Engineer: The target is a DUF6984 domain-containing protein from Hymenobacteraceae: MTKRPIKEQELNLVKHLLQLTSKLNFDLTKFTTVIELEDGGMGSIRFINNKPARVYGTDLVQVEYIDEDKVPVLITVTIGNHQELFELEFWKVDFGKLLRNPNPSEITIKN

The starting antibody Fv, numbered sequentially along each chain, is: VH: QVQLVQSGAELKKPGASVKLSCKASGYTFTLYFISWVKQATGQGLEWIGEIDPEEGERYYNEKFKGRATLTADKSTSTAYMELRSLRSEDSAVYFCARSFRKYGLDIWGTGTTVTVSS VL: DIQMTQSPSSLSASVGDRVTITCKASDHHIAPAAWYQQKPGQAPRLLISGTSARMTGVPSRFSGSGTGKDYTLTISSLQPEDFATYYCQQVTPRSGTFGGGTKVEIK

Backbone model:
């Protein structure tokens, strides 16, 4: 997939989600290149690095956003198998396209 | 309407092979994996493997590795599972299901019954 | 490979009862769980994924939760249509192990 710089809105959302947890500190100046995942327009991105054989490891923090059509979206910052930032993942529970990108103020803490 | 339509029942002898089909409609076929699940009569669900239809990458439960082959045809939006060297223990209903990342199997086919008897 | 230990294997309950089903993943992975309902002669139906997210059209009496590798499906007030077999699953990269199932029967 095509590499690109992380967008300001994406970075702000990652920063917000990381502040909800005290588990890991990441130097976000090192996580500036992403690829867009082919997810039907949900907007998920993967952070690029040089580690080999990268796969999903675990969820770090997950929150909920209610899209314009009232369908819930789970937003997750994930950690890869090398303990590195892996993805900012969007999953809309009806598998529809994300209609509006969330701002941090629109996030509901998932228990 | 999103659906997976599976091929019809199969009656096979031990040692034969079977190739089951799973035709997807109502969604973009290459955006989702297809998983295959076995359920013998009165038994639980057993994951066989999955395929990425876009890249062709395949993943198998070790129990089925070497006997099962998963393929997909993007032009017809159809996934296939071939099971070789059939034995009576392979008699079961075989489901295909749409898989999305770590979020499980949201759309299931109705299943194909395979009966292996001498 | 991941092992999913689901309990109980069966239970009897009355309409209106609160029902709790548990799954425990092995020590290899921590990932969200999915829960399925299956009635005789039918394919499974995904009820809950992402540990706690209800799929569209699933009644609010179904809830899911999890701590670490322990996952719970709760039916807060059992209805006649809820008598079925329930399965948990943890879908990790390149794996998709199911729990052994829980048959919920009418008392």
């Amino acid at each position: 997939m095509t590499k690109r710089p992380i967008k300001e809105q994406e970075l702000n959302l990652v920063k917000h989600l990381l502040q909800l947890t005290s588990k890991l500190n990441f130097d976000l100046t090192k996580f500036t290149t992403v690829i867009e995942l082919e997810d039907g327009g949900m907007g998920s991105i993967r952070f690029i690095n040089n580690k080999p054989a990268r796969v999903y490891g675990t969820d770090l923090v997950q929150v909920e956003y209610i899209d314009e059509d009232k369908v819930p979206v789970l937003i997750t910052v994930t950690i890869g198998n090398h303990q590195e930032l892996f993805e900012l993942e969007f999953w809309k529970v009806d598998f529809g396209k994300l209609l509006r990108n969330p701002n941090p103020s629109e996030i509901t803490i998932k228990n | 309407q999103v659906q997976l339509v599976q091929s019809g029942a199969e009656l096979k002898k031990p040692g034969a092979s079977v190739k089951l089909s799973c035709k997807a409609s109502g969604y973009t076929f290459t955006l989702y994996f297809i998983s295959w699940v076995k359920q013998a009569t009165g038994q639980g669900l057993e994951w066989i493997g999955e395929i990425d239809p876009e890249e062709g990458e395949r993943y198998y439960n070790e129990k089925f590795k070497g006997r099962a082959t998963l393929t997909a045809d993007k032009s017809t939006s159809t996934a296939y599972m071939e099971l070789r060297s059939l034995r009576s223990e392979d008699s079961a209903v075989y489901f295909c299901a749409r898989s999305f990342r770590k979020y499980g199997l949201d759309i299931w086919g109705t299943g194909t019954t395979v009966t292996v008897s001498s | 490979d991941i092992q999913m230990t689901q309990s109980p294997s069966s239970l009897s309950a009355s309409v209106g009862d609160r029902v709790t089903i548990t799954c425990k993943a092995s020590d290899h992975h921590i990932a969200p769980a999915a829960w399925y309902q299956q009635k005789p002669g039918q394919a499974p139906r995904l009820l809950i994924s992402g540990t706690s997210a209800r799929m569209t059209g699933v009644p609010s009496r179904f809830s899911g939760s999890g701590t670490g590798k322990d996952y719970t499906l709760t039916i807060s007030s059992l209805q006649p249509e809820d008598f079925a077999t329930y399965y948990c699953q943890q879908v990790t990269p390149r794996s998709g192990t199911f729990g052994g199932g829980t048959k919920v029967e009418i008392k």

Analyst: All structures and binding changes here come from calculations on predicted interfaces, not from measurements.

Engineer: What does VH D106E + VL P93L do?

Analyst: Predicted affinity is about unchanged. The longer VH Glu106 rests against target Phe95, as the aspartate did. In CDR-L3, Leu93 contacts target Val55 where the proline met Tyr56, an apparently even trade. The starting design remains the running best.

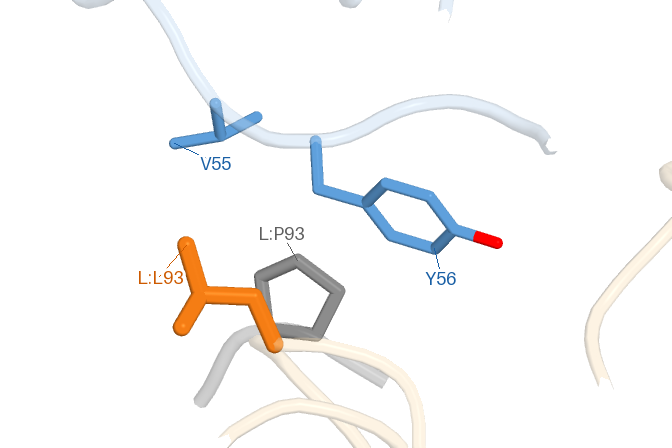
VL P93L beside target Val55 and Tyr56, with the old side chain gray, the new one orange and target residues blue. Dashes in these pictures mark polar contacts in a single prediction; some don't hold up in repeat predictions, and the text doesn't count them.

Engineer: How about VH Y103T + D106V, both in CDR-H3?

Analyst: This candidate is expected to be a much weaker binder. VH Tyr103 had hydrogen-bonded to target Glu89 and lain against Trp91, while VH Asp106 touched target Phe95. Threonine is probably too short to replace the tyrosine, but no reliable binding geometry emerges, so the new contacts are unknown.

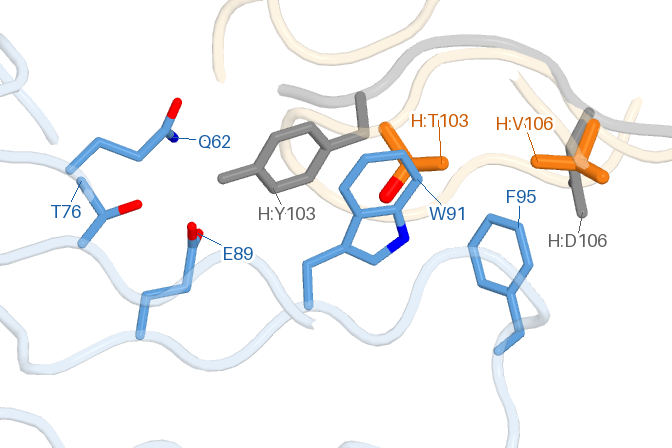
VH Y103T + D106V laid onto the earlier pose, with target Glu89, Trp91 and Phe95.

Engineer: And VH Y103S + D106S + VL G50L?

Analyst: Predicted affinity falls sharply, and the candidate cannot be placed with confidence. Serine keeps a hydroxyl at VH 103 but lacks the ring that met target Trp91. VL Gly50 only grazed target Gln62, Leu74 and Trp91, and leucine might crowd them, though the effects cannot be separated.

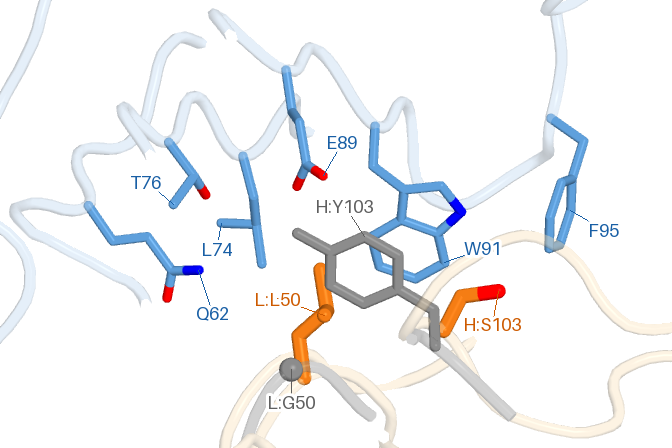
VH Y103S and VL G50L near target Gln62, Leu74, Glu89 and Trp91.

Engineer: What happens with VH Y32N + VL M55F + P93V?

Analyst: The calculation strongly disfavors it and finds no dependable pose. VH Tyr32 had rested on target Phe95, VL Met55 on target Trp91 and Phe95, and VL Pro93 on target Tyr56. Removing one ring and stiffening the methionine's position with another may spoil the fit around that aromatic patch.

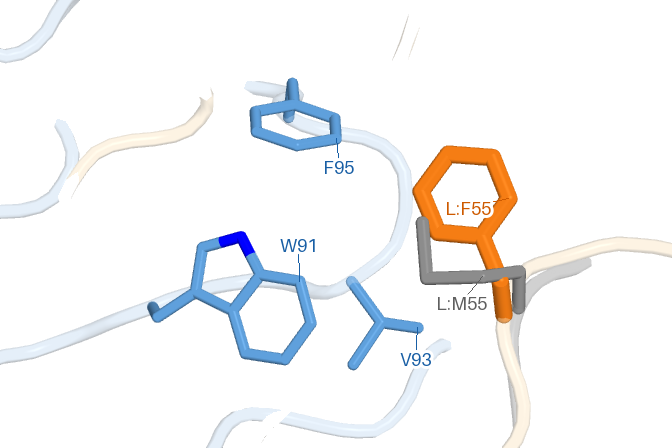
VL M55F laid onto the earlier pose, with target Trp91, Val93 and Phe95.

Engineer: What about VH L31D + F100Y?

Analyst: Predicted affinity rises. In CDR-H3, Tyr100 keeps the phenylalanine's contacts with target Met42, Trp91 and Phe95, reaches Asp39 and Gly40, and hydrogen-bonds to the Phe90 backbone. A hydroxyl plausibly suits this polar edge of a hydrophobic patch. In CDR-H1, Asp31 trades leucine's contact with target Glu38 for a backbone-to-backbone hydrogen bond with Gly40. Both mutations enter the running best.

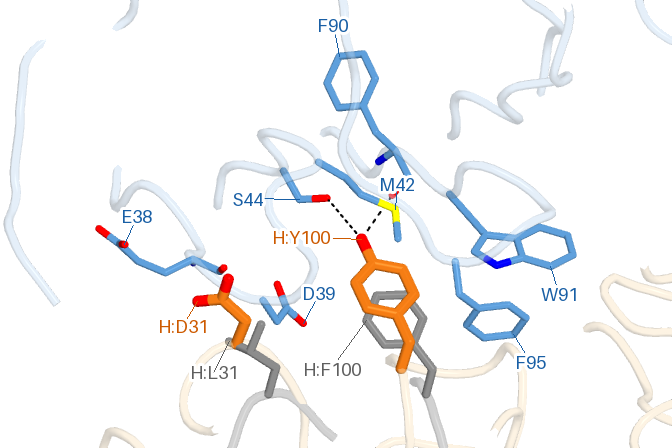
VH F100Y + L31D with target Glu38, Asp39, Met42, Phe90, Trp91 and Phe95.

Engineer: On that background, what does VH Y103R + VL I30V + A53Y give?

Analyst: It is expected to hurt badly, and its placement is uncertain. Arginine could in principle pair with target Glu89, but may not reproduce the packing of VH Tyr103 on target Trp91 and Phe95. VL Ile30 had made backbone hydrogen bonds to target Tyr56 and Thr58, and VL Ala53 had touched target Trp91, so any of the mutations could be responsible.

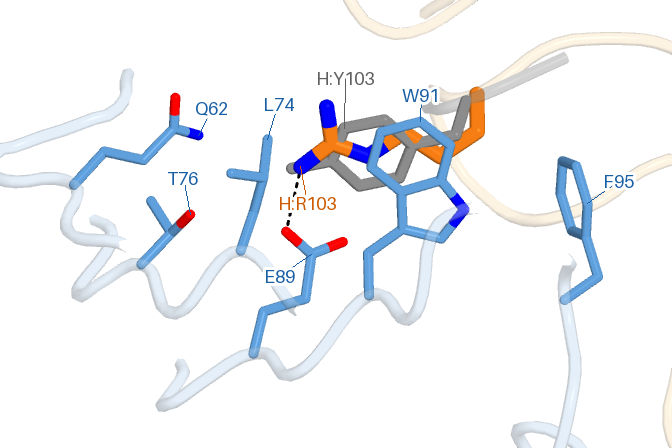
VH Y103R among target Gln62, Thr76, Glu89, Trp91 and Phe95.

Engineer: And VH Y32F + E55Q + G104A + VL A53Y?

Analyst: This is expected to be a stronger binder, and the pose shifts. In CDR-L2, Tyr53 leaves target Trp91 and spreads over Val71, Pro72, Val93 and Asp94, while VH Ala104 now contacts target Trp91. VH Phe32 gives up a hydrogen bond to the target Phe95 backbone and packs against Asp39, Met42 and Phe95.

In CDR-H2, Glu55 had no lasting contact, whereas Gln55 touches target Met1 and hydrogen-bonds to Arg46. VH Glu57 also gains a salt bridge to that arginine. Broader coverage may explain the gain, and the whole set joins the running best.

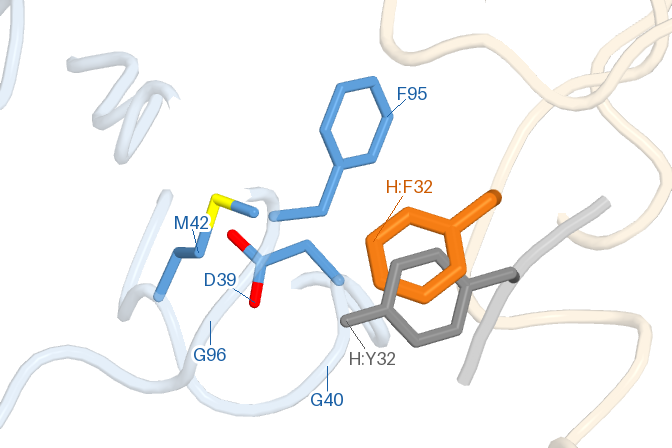
VH Y32F beside target Asp39, Gly40, Met42 and Phe95.

Engineer: What if VH D31L + Y100F restores those starting residues?

Analyst: Predicted affinity drops steeply. In the running best, VH Tyr100 hydrogen-bonds to target Asp39, Ser44 and the Phe90 backbone. Phenylalanine keeps the packing but none of those bonds. VH Leu31 removes a like-charge approach to target Glu38, yet loses touch with Gly40. The missing hydroxyl is a likely cause, though it is not isolated.

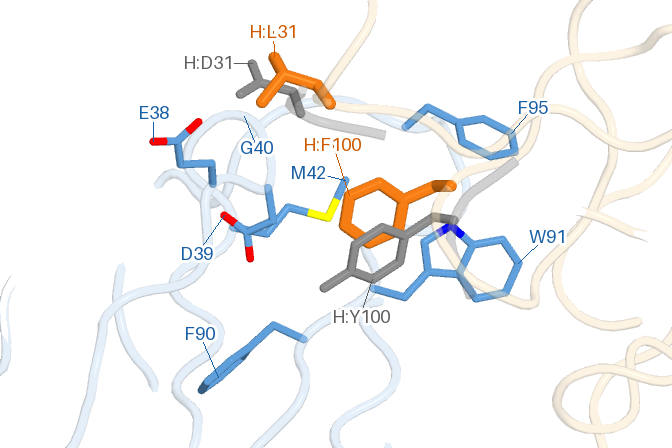
VH Y100F + D31L with target Glu38, Asp39, Gly40, Phe90 and Trp91.

Engineer: How does VH D31R + R101K fare?

Analyst: It is heavily disfavored by the calculation. A positive charge looks suited to the target's acidic loop, but VH Arg31 only leans on target Glu38, with no salt bridge, and loses Asp39 and Gly40. In CDR-H3, Lys101 keeps the arginine's salt bridge to target Glu87 but not to Glu89. VH Glu57 also loses its pairing with target Arg46, so the cost may be spread out.

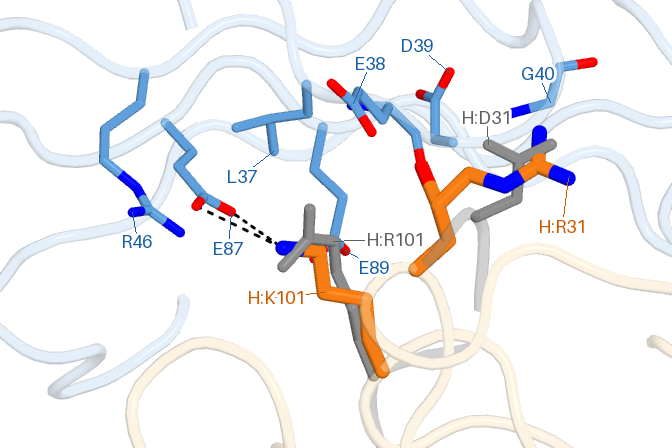
VH R101K + D31R with target Glu38, Asp39, Arg46, Glu87 and Glu89.

Engineer: What about moving a hydroxyl, with VH F32Y + Y100F?

Analyst: A much weaker binder is expected. VH Tyr32 hydrogen-bonds to the target Phe95 backbone but loses the phenylalanine's packing, and VH Phe100 again lacks the bonds to target Asp39, Ser44 and Phe90. A hydroxyl seems more useful at VH 100 than at VH 32.

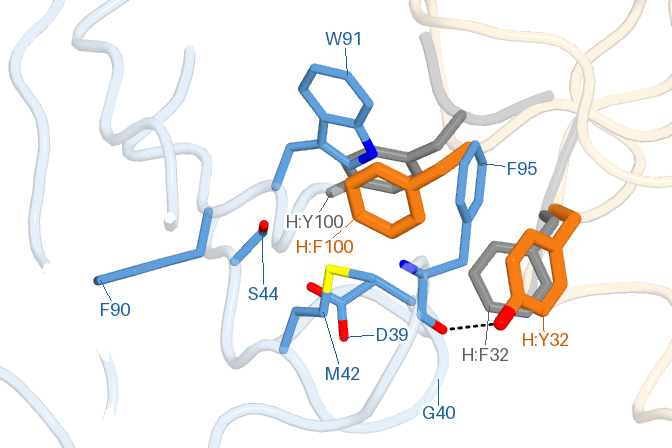
VH Y100F + F32Y near target Asp39, Met42, Ser44, Phe90 and Phe95.

Engineer: And VH Y59S + Y103G?

Analyst: Predicted affinity falls. In CDR-H2, Tyr59 had packed against target Tyr56 and hydrogen-bonded to its backbone. VH Tyr103 had bonded to target Gln62, Thr76 and Glu89 while lying on Trp91. Neither small replacement holds a steady contact, presumably for lack of reach.

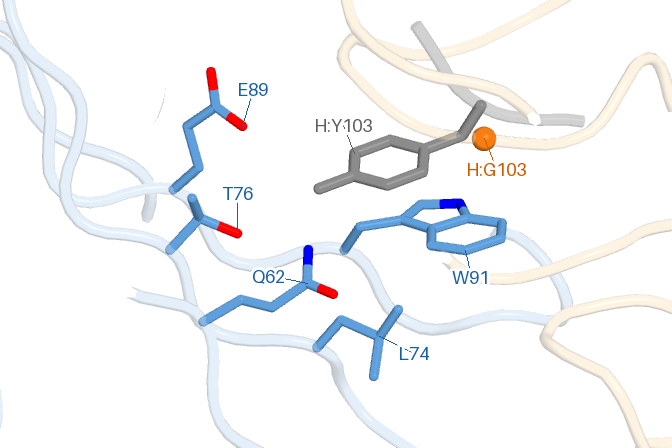
VH Y103G with target Gln62, Thr76, Glu89 and Trp91.

Engineer: What comes of VH T30N + Y100W + R101K + VL P93R?

Analyst: The combination is expected to hurt greatly. VH Trp100 adds contact with target Leu37 and keeps the Phe90 backbone bond, but no longer hydrogen-bonds to Asp39 or Ser44. VH Lys101 loses the salt bridge to target Glu89, VL Arg93 leaves target Tyr56, and VH Asn30 loses a faint touch on target Glu38. The bigger ring apparently cannot offset these losses.

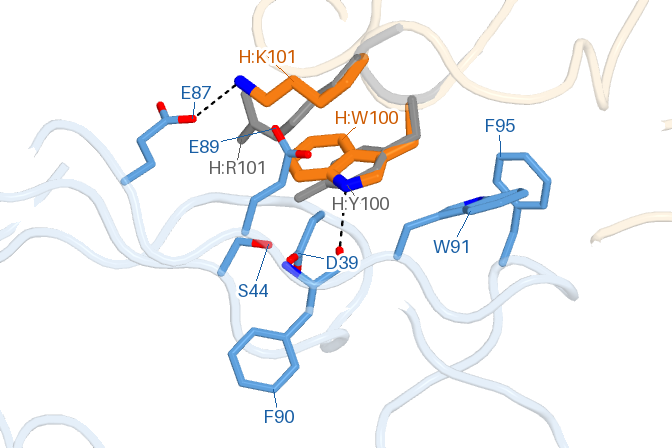
VH Y100W + R101K with target Asp39, Ser44, Glu87, Glu89 and Phe90.

Engineer: How about VH E57Y + D106W?

Analyst: The calculation disfavors it. VH Glu57 had formed a salt bridge with target Arg46, whereas tyrosine only brushes Arg46 and Arg54. VH Trp106 touches target Phe95 as the aspartate did, while VH Phe32 loses that contact. The added bulk seems a poor exchange for a charge pair.

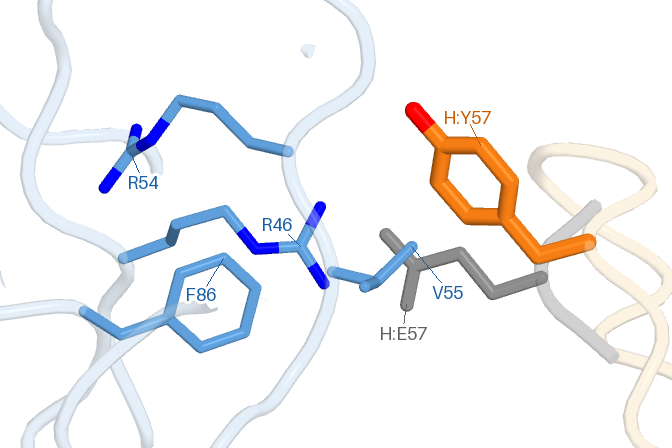
VH E57Y near target Arg46, Arg54 and Val55.

Engineer: And VH R101K + K102R + D106N, all in CDR-H3?

Analyst: Predicted affinity rises. VH Arg102 keeps the lysine's hydrogen bond to target Tyr56 and salt bridge to Asp59, and adds packing on Tyr56 and a salt bridge to Glu89. VH Lys101 still pairs with target Glu87 and no longer sits close to the like-charged Arg46. VH Asn106 stays on target Phe95.

Earlier R101K candidates lost the salt bridge to target Glu89. Here the broad guanidinium of VH Arg102 takes it over, which may explain the difference. All three mutations go into the running best.

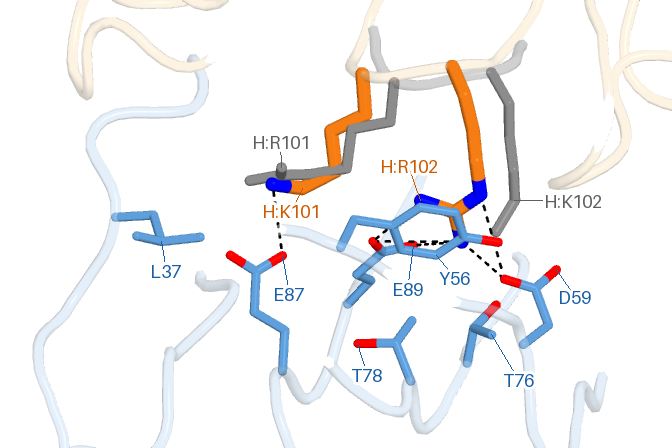
VH K102R + R101K with target Tyr56, Asp59, Glu87 and Glu89.

Engineer: What does VH D31E + E54Y do from there?

Analyst: Predicted affinity barely moves. VH Glu31 keeps the aspartate's contacts with target Glu38, Asp39 and Gly40. In CDR-H2, Tyr54 gives up packing and a backbone hydrogen bond at target Glu38 and only skims Met1, suggesting those interactions contribute little. The running best stands.

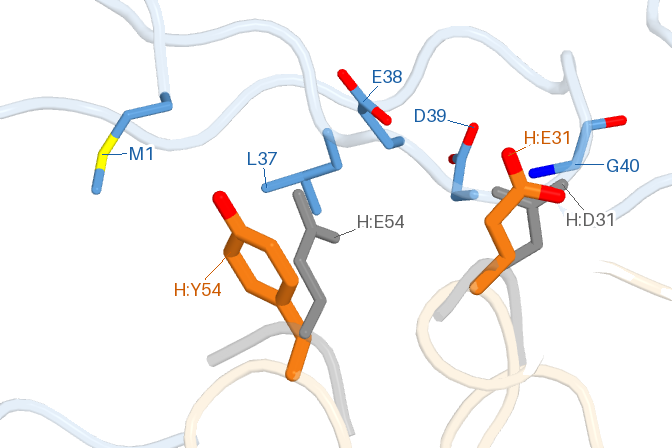
VH D31E + E54Y near target Met1, Glu38, Asp39 and Gly40.

Engineer: And VL P32V + P93G?

Analyst: The calculation has no real preference. In CDR-L1, Val32 keeps the proline's contact with target Leu74 but loses Trp91, which VL Val91 picks up. VL Gly93 exchanges packing on target Tyr56 for a backbone hydrogen bond to Asp59. The trades appear to cancel, and neither mutation is kept.

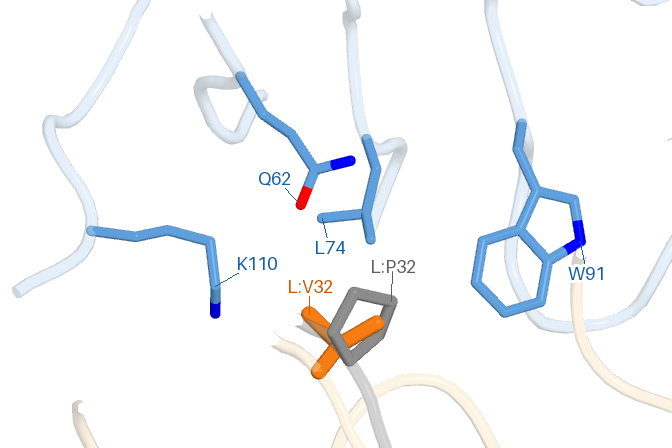
VL P32V beside target Gln62, Leu74 and Trp91.

Engineer: Which design comes out best overall?

Analyst: It carries VH L31D + Y32F + E55Q + F100Y + R101K + K102R + G104A + D106N and VL A53Y. Its modelled interface is confident, and its predicted affinity is far above the start's. The sequence is: VH: QVQLVQSGAELKKPGASVKLSCKASGYTFTDFFISWVKQATGQGLEWIGEIDPEQGERYYNEKFKGRATLTADKSTSTAYMELRSLRSEDSAVYFCARSYKRYALNIWGTGTTVTVSS VL: DIQMTQSPSSLSASVGDRVTITCKASDHHIAPAAWYQQKPGQAPRLLISGTSYRMTGVPSRFSGSGTGKDYTLTISSLQPEDFATYYCQQVTPRSGTFGGGTKVEIK

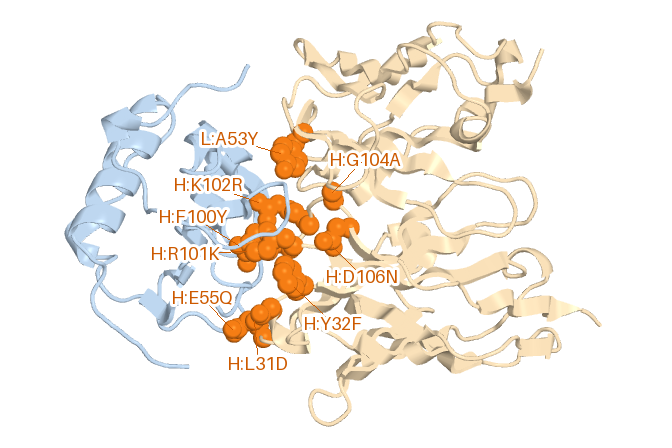
The whole final complex, with the target pale blue, the binder pale orange and side chains that differ from the start as orange spheres.

Engineer: So what does this target want from a binder?

Analyst: Mutations came in groups, so individual roles are inferred, but the predictions favor a CDR-H3 that combines ring packing with polar contacts. Tyrosine at VH 100 covers target Met42, Trp91 and Phe95 while bonding to Asp39, Ser44 and the Phe90 backbone. Tyrosine at VH 103 links target Trp91 to Gln62, Thr76 and Glu89. Between them, lysine at VH 101 and arginine at VH 102 meet target Asp59, Glu87 and Glu89.

Around that core, the predictions favor an acid at VH 31, phenylalanine at VH 32, glutamate at VH 57 facing target Arg46, tyrosine at VH 59 on target Tyr56, and tyrosine at VL 53 over target Val71, Pro72 and Val93. VH 54, VL 32 and VL 93 look more tolerant. The calculations argue against replacing either CDR-H3 tyrosine, giving up the salt bridges to target Glu89 or Arg46, or assuming that a bigger or oppositely charged side chain will find a partner.